# Side-chain edits to a nanobody against a Fictibacillus YjfA family protein

The target was a YjfA family protein from Fictibacillus, possibly a single domain of it. Its site spanned a strand surface with charged and aromatic residues and the adjoining loops. No binder was made or assayed; all structures and outcomes were computed.

Target sequence: MRWSTGCSKDARTVRSVDIVCEETDLVRGEVYIRHSNKCHASWAQVYFGFPLEKGETGNAEIRQFDSHKIFMRLYDCASPGGNGKVSPGQLSCYSAMVNNPAGNYARAQGVWSKNGIYFWGFGNTSYY

Starting nanobody sequence: EVQLVESGGGLVQAGGSLRLSCVASGITDGLLNMAWYRQPPGNERDWVATIVNDNTYYADSVKGRFTVSRDNAKNTLYLQMNSLEPEDTATYYCWDIDNGIWGQGTLVTVSS

Here is the predicted structure of the unmutated complex.
């Protein structure tokens, strides 16, 4: 089977959740699961409301599960196929794709890191 | 292919209002994750406002005066600008965060 480079062309958002700092209740942005039926693939994408500042990073993590919800793999924006973690001045990034045909599952996690604390803010989607 | 076209700019006196539009084509999920930037003459592009899903965010310099919204039936992003000041003079750009695509910009000039 050949996968097209056009997987993003039929992509849709199938899950979303706020990225929240629990100490401040600040909603920093959103994390999405994006899915291509054509490619049977899912990935995570984050969008921050404010451009990140110095000392901050952002990440989108996609977790792949089999039909029994057993964890298989994790990719993030820094994985090959992603476009790199969100750096200061930027608003978004996307993770590499995981295979997600019917009967399998994925979950996404959005991460806002600040001052060396990886989970300064976060959000976790339900399974797709 | 996604394309963005801004409009609604013009010359306005201080204290006045303008509504900018950004019409999008080639969008599959609507205008969920969009931003407005502006470039004052001779300066770098500055962030103005962001809409992510249903959440809106504003730069301190425009908070309370500008409102971002969208109408997905028309594939249009709006920036309502009230109480305009001469320092709001700039070329305004919409930006599709998903595709990394800028519009061509619309010039706003605020005179004293």
């Amino acid at each position: 089977m050949r996968w097209s480079t056009g997987c993003s062309k039929d992509a849709r958002t199938v899950r979303s959740v706020d990225i929240v700092c629990e100490e401040t209740d600040l909603v920093r942005g959103e994390v999405y699961i994006r899915h291509s039926n054509k490619c049977h693939a899912s990935w995570a994408q984050v969008y921050f409301g404010f451009p990140l500042e110095k000392g901050e990073t952002g990440n989108a993590e996609i977790r792949q599960f089999d039909s029994h919800k057993i964890f298989m793999r994790l990719y993030d924006c820094a994985s090959p196929g992603g476009n790199g973690k969100v750096s200061p001045g930027q608003l978004s990034c996307y993770s590499a794709m995981v295979n997600n045909p019917a009967g399998n599952y994925a979950r996404a996690q959005g991460v806002w890191s600040k001052n060396g604390i990886y989970f300064w803010g976060f959000g976790n989607t339900s399974y797709y | 292919e996604v394309q963005l076209v801004e409009s609604g700019g013009g010359l306005v006196q201080a204290g006045g209002s303008l509504r900018l539009s950004c019409v999008a084509s080639g969008i599959t999920d609507g205008l969920l994750n969009m931003a407005w930037y502006r470039q004052p003459p001779g300066n770098e592009r500055d962030w103005v406002a962001t809409i992510v899903n249903d959440n809106t965010y504003y730069a301190d310099s425009v908070k309370g005066r500008f409102t971002v919204s969208r109408d997905n039936a028309k594939n249009t992003l709006y920036l309502q600008m009230n109480s305009l000041e001469p320092e709001d003079t700039a070329t305004y750009y919409c930006w599709d965060i998903d595709n990394g695509i800028w519009g061509q910009g619309t010039l706003v000039t605020v005179s004293s």

Numbering is sequential along each chain, and all edits were to the binder.

Round 1. The binder bearing Asn55Ser and Tyr57Phe was predicted to engage the target far less tightly than the starting design. In CDR2, Asn55 had hydrogen-bonded to target Glu30, and Tyr57 to the backbone of target Val27. The variant could not be placed reliably, and both edits were dropped.

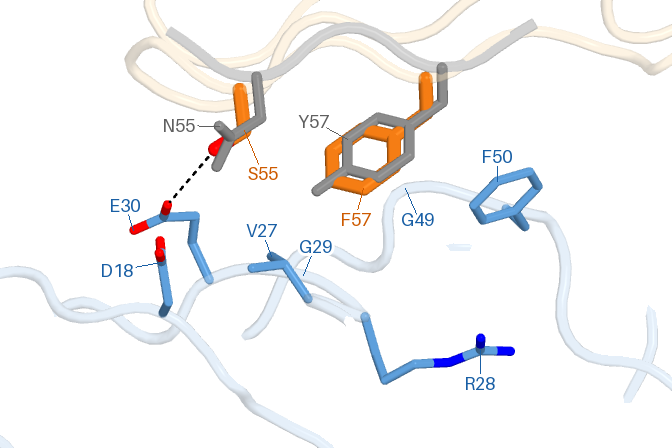
Asn55Ser and Tyr57Phe near target Val27, Glu30 and Phe50, with old side chains gray, new ones orange and target residues blue. These views use one predicted model apiece and draw its polar contacts as dashes; the description keeps to bonds found in a majority of the models.

Round 2. The computed outcome of Thr50Ala and Asp98Asn was a large loss. Thr50 (CDR2) had hydrogen-bonded to the backbone of target Gly49, and Asp98 (CDR3) to target Tyr47. Alanine lacks threonine's hydroxyl, but no dependable model emerged to test that explanation.

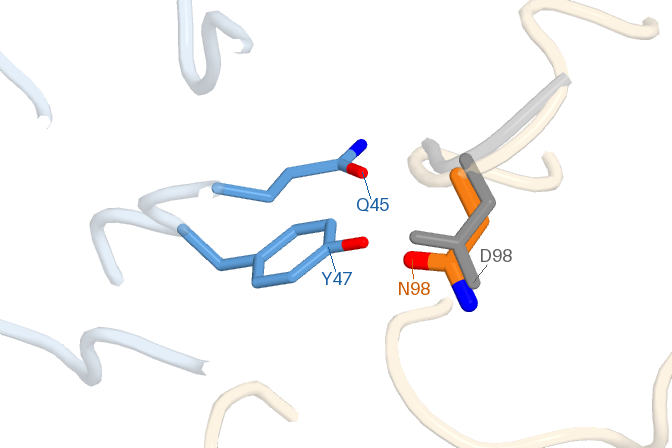
Asp98Asn overlaid on the earlier pose, near target Gln45 and Tyr47.

Round 3. With Asp29Thr and Tyr57Phe, the modelled complex was likely tighter, making this the best design so far. Position 29 (CDR1) lost its salt bridge to target Arg34. Phe57 gave up the backbone hydrogen bond but lay against target Val27, Arg28, Gly49 and Phe50, while binder Asn55 gained a hydrogen bond to target Asp18. Broader ring packing may have outweighed the lost polar contacts.

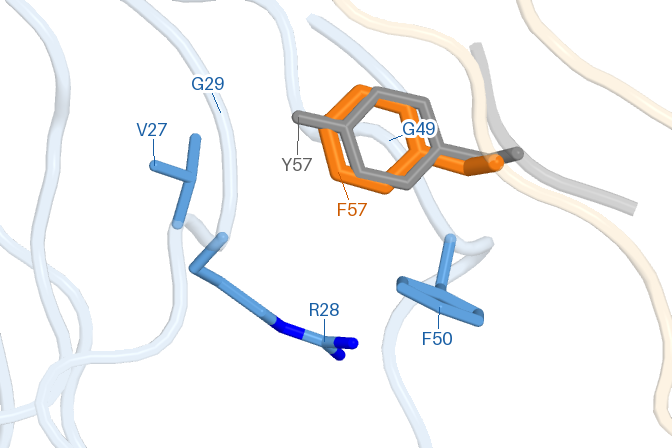
Tyr57Phe near target Val27, Arg28, Gly49 and Phe50.

Round 4. Here Asn33Asp and Asp98Thr sharply lowered predicted binding. Asn33 (CDR1) had hydrogen-bonded to target Tyr32, and both original residues had rested on target Tyr47. A charge beside these rings may be costly, but the variant's placement was uncertain.

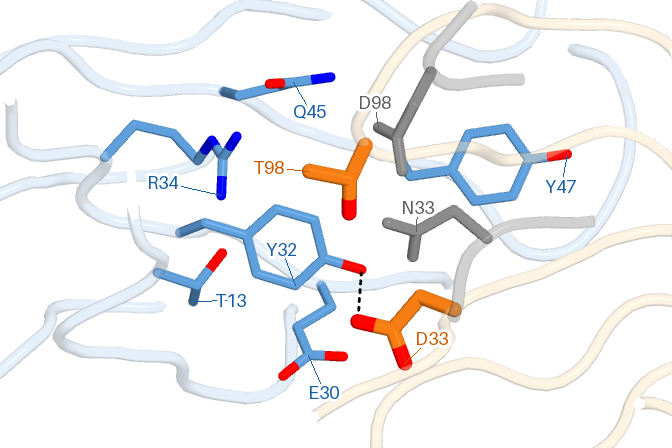
Asn33Asp and Asp98Thr near target Tyr32 and Tyr47.

Round 5. Predicted binding after Asn53Gly and Asn55His was better than that of the best design so far, and both were kept. Both CDR2 asparagines had hydrogen-bonded to target Glu30. Gly53 made little contact, whereas His55 retained the bond to target Asp18 and packed against Asp18, Val27 and Glu30. Its ring plausibly suited this partly acidic, partly nonpolar patch.

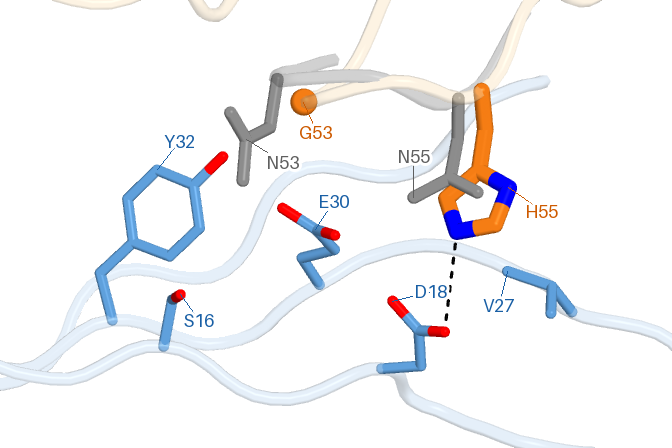
Asn53Gly and Asn55His near target Asp18, Val27 and Glu30.

Round 6. The binder bearing Phe57Tyr and Ile97Met was expected to engage the target less tightly than the best design so far. Tyr57 regained its hydrogen bond to the target's Val27 backbone but stopped packing against that residue, and binder His55 lost its packing against target Glu30. Met97 (CDR3), like isoleucine, contacted target Tyr47 and Leu91.

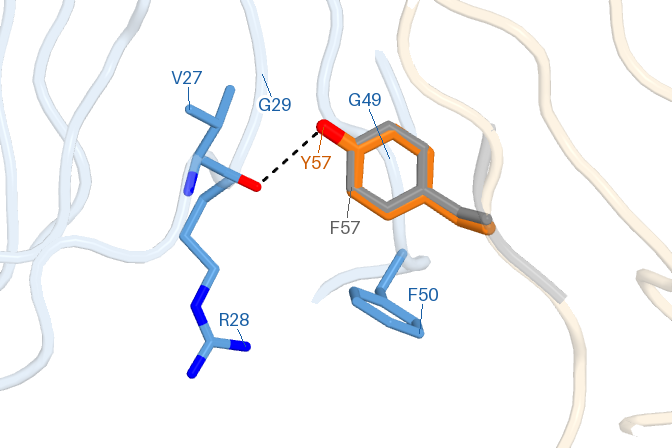
Phe57Tyr near target Val27, Gly49 and Phe50.

Round 7. The predicted outcome of Asn33Ala, Phe57Tyr and Ile97Met was a loss. Positions 57 and 97 behaved as in round 6, and Ala33 lost the hydrogen bond to target Tyr32. Binder Leu32 and Val52 picked up contact with that ring, apparently without compensating.

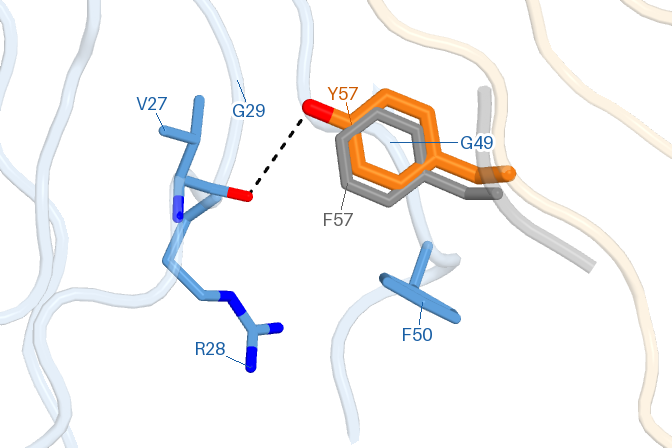
Phe57Tyr near target Val27, Arg28 and Phe50.

Round 8. With Thr29Glu, Leu32Asn and Asp98Leu, the modelled complex was likely tighter, and all three were carried forward. Where threonine had made only glancing contact, Glu29 formed a salt bridge with target Arg34, hydrogen-bonded to the Thr13 backbone and lay against Arg12. Leu98 exchanged a hydrogen bond to target Tyr47 for packing against Tyr47 and Arg34, while Asn32 (CDR1) only brushed target Tyr32. Charge pairing and nonpolar packing may both have contributed.

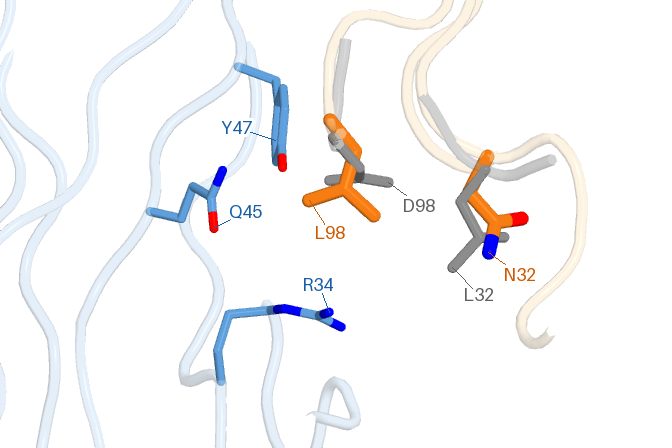
Asp98Leu and Leu32Asn near target Arg34, Gln45 and Tyr47.

Round 9. Here Glu29Asn and Phe57Arg greatly lowered predicted binding, and no reliable complex was obtained. The edits removed the charge paired with target Arg34 and put a cation on the largely nonpolar patch around target Phe50; either could have been responsible.

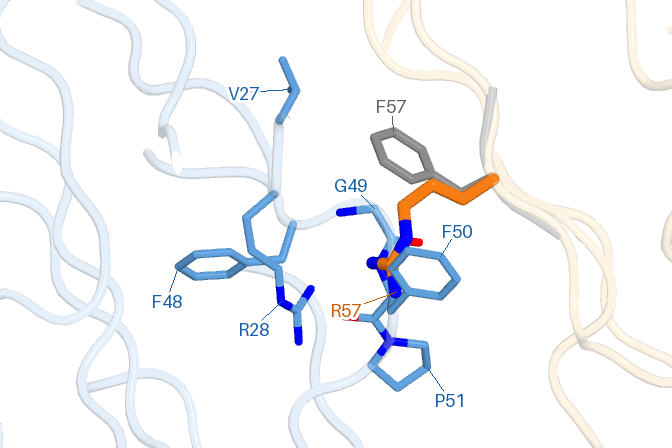
Phe57Arg overlaid on the earlier pose, near target Val27, Arg28 and Phe50.

Round 10. Computed binding after Ala35Leu and Phe57Leu was far worse than that of the best design so far. Ala35 (CDR1) had only grazed target Leu91. Leucine might crowd that position or cover target Gly49 and Phe50 less well than the ring at 57, but the pose was too uncertain to tell.

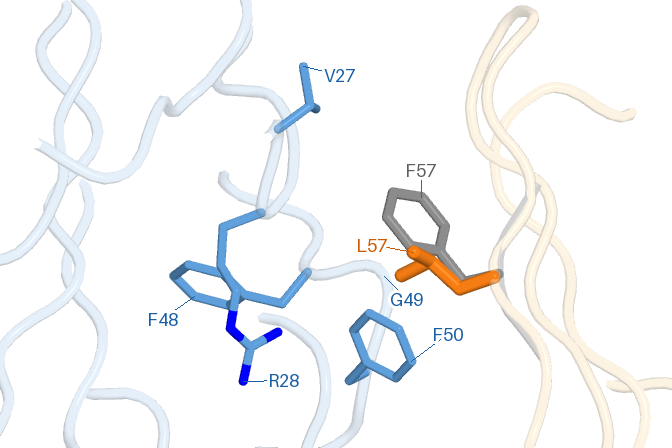
Phe57Leu overlaid on the earlier pose, near target Val27, Gly49 and Phe50.

Round 11. The binder bearing Thr50Phe and Tyr58Leu was predicted to engage the target far less tightly. The new phenylalanine reached target Gly49, Phe50, Pro51 and Leu91 but forfeited threonine's backbone hydrogen bond. Position 58 (CDR2) lost its faint contact with target Phe50, and binder Phe57 no longer packed against target Val27. The added bulk apparently did not make up for these losses.

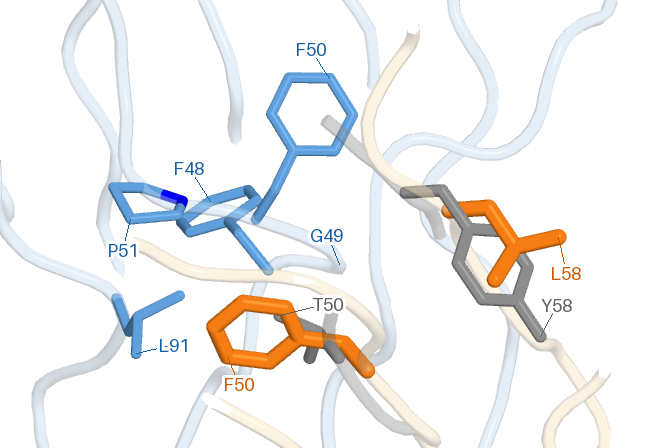
Thr50Phe and Tyr58Leu near target Gly49, Phe50, Pro51 and Leu91.

Round 12. The modelled outcome of Glu29Asp, Asn33Ala and His55Asn was a large loss. Asp29 kept the salt bridge to target Arg34 but no longer lay against Arg12. Ala33 lost the hydrogen bond to target Tyr32, Asn55 covered less of the target than histidine had, and binder Ile97 lost contact with target Leu91. The three smaller side chains probably left the interface less well filled.

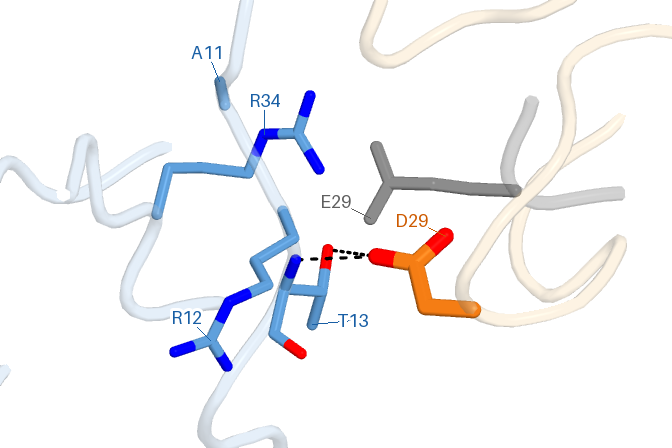
Glu29Asp near target Arg12, Thr13 and Arg34.

Round 13. With His55Arg and Phe57Tyr, the predicted complex was likely much looser, although Arg55 formed salt bridges with target Asp18 and Glu30. Tyr57 made no contact with target Val27, and binder Leu98 shifted from target Tyr47 to Tyr32. The new charge pairs seemingly could not offset the altered packing.

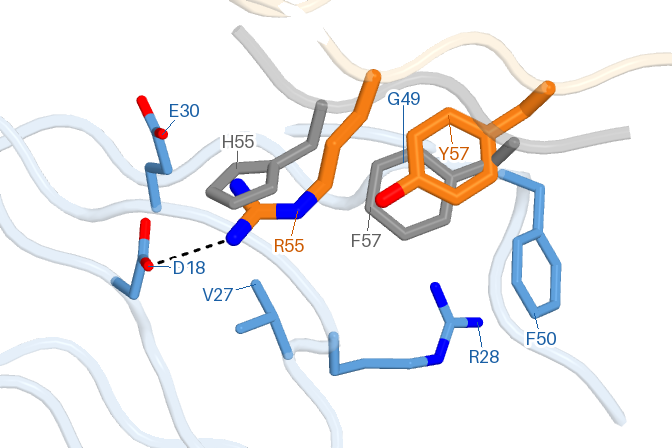
His55Arg and Phe57Tyr near target Asp18, Val27, Glu30 and Phe50.

Round 14. Here His55Arg and Ile97Leu markedly lowered computed binding. Arg55 paired with target Asp18 but left Glu30, and binder Phe57 lost its packing against target Val27. Leu97 kept isoleucine's partners. Together with round 13, this suggested that arginine fitted position 55 less well than histidine, though it was never tried alone.

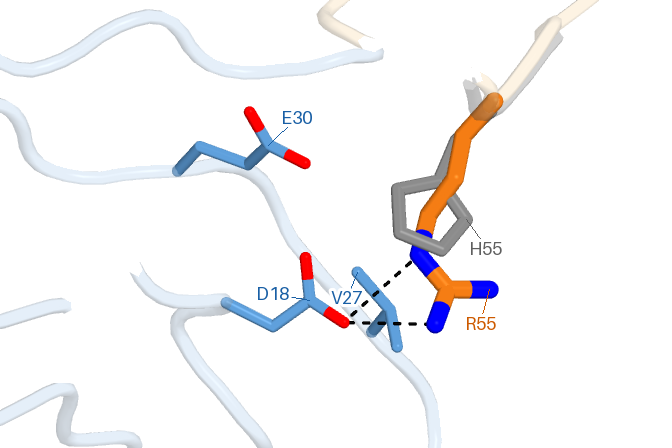
His55Arg near target Asp18, Val27 and Glu30.

Round 15. Expected binding after Thr50Tyr and Gly53Tyr was far worse than that of the best design so far. Large rings replaced small residues facing target Gly49 and Glu30. Crowding was plausible, but there was no trustworthy model to confirm it.

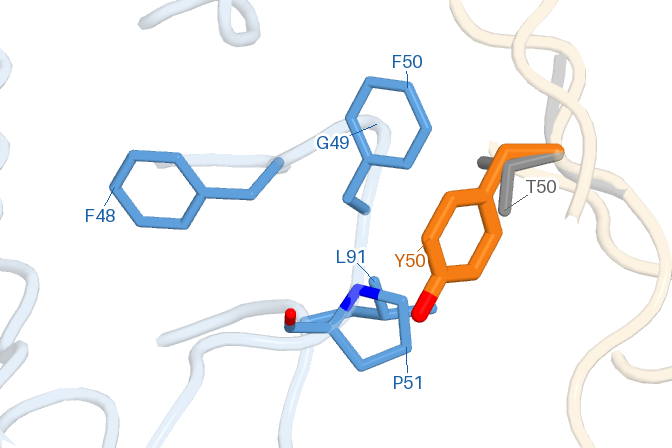
Thr50Tyr overlaid on the earlier pose, near target Gly49, Phe50 and Leu91.

Round 16. The binder bearing Glu29Asp, Asn33Tyr and His55Arg was predicted to engage the target far less tightly. The edits changed the partners of target Arg34, Tyr32 and Asp18 at once, and without a reliable pose the cause remained unresolved.

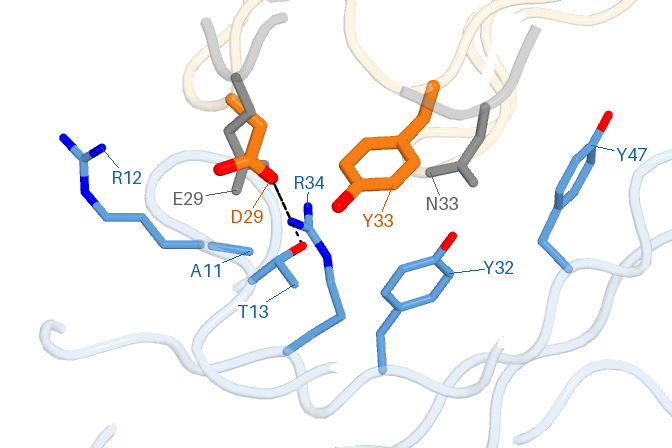
Glu29Asp and Asn33Tyr near target Arg12, Tyr32, Arg34 and Tyr47.

Round 17. The computed outcome of Asn33Gln and Ile97Met was an improvement, and both were kept. Gln33 preserved the hydrogen bond to target Tyr32 and the packing against Tyr32 and Tyr47, while Met97 still contacted target Tyr47 and Leu91. These unchanged contacts did not explain the gain. Methionine's presence here suggested that Tyr57 was the likelier liability in rounds 6 and 7.

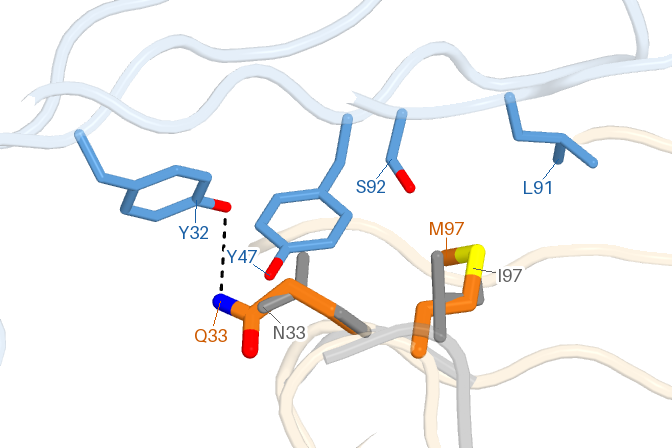
Asn33Gln and Ile97Met near target Tyr32, Tyr47 and Leu91.

Round 18. With Gln33Trp and Gly53Tyr, the modelled complex was likely much looser, and its arrangement was uncertain. The amide bonded to target Tyr32 was gone, and two bulky rings may have competed for space near that residue.

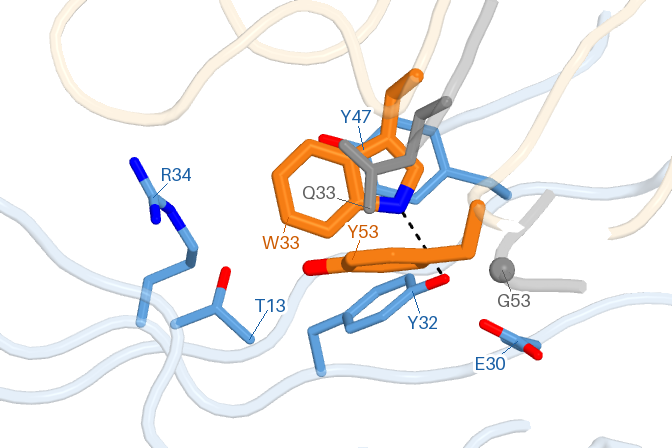
Gln33Trp and Gly53Tyr near target Glu30, Tyr32 and Tyr47.

The round 17 design was the best overall, with a confidently modelled interface and far better predicted binding than the start. It carried Asp29Glu, Leu32Asn, Asn33Gln, Asn53Gly, Asn55His, Tyr57Phe, Ile97Met and Asp98Leu.

Final sequence: EVQLVESGGGLVQAGGSLRLSCVASGITEGLNQMAWYRQPPGNERDWVATIVGDHTFYADSVKGRFTVSRDNAKNTLYLQMNSLEPEDTATYYCWDMLNGIWGQGTLVTVSS

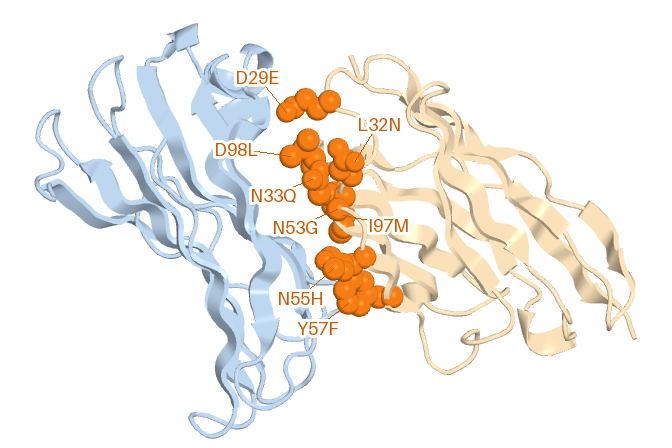
The final complex, with the target pale blue, the binder pale orange and side chains that differ from the start as orange spheres.

Because edits always came in groups, individual preferences remained inferences. The predictions favored a long acidic side chain at binder position 29 for target Arg34, an amide at 33 for target Tyr32, a small hydroxyl-bearing residue at 50 for the target's Gly49 backbone, and histidine at 55 for target Asp18, Val27 and Glu30. They favored nonpolar packing elsewhere: binder Phe57 and framework Trp47 around target Phe50, and binder Val52, Met97 and Leu98 around target Tyr47, with Met97 also reaching Leu91. They weighed against aromatic bulk at binder positions 33, 50 and 53, arginine at 55, and replacing Phe57, even where a substitute offered a new hydrogen bond or salt bridge.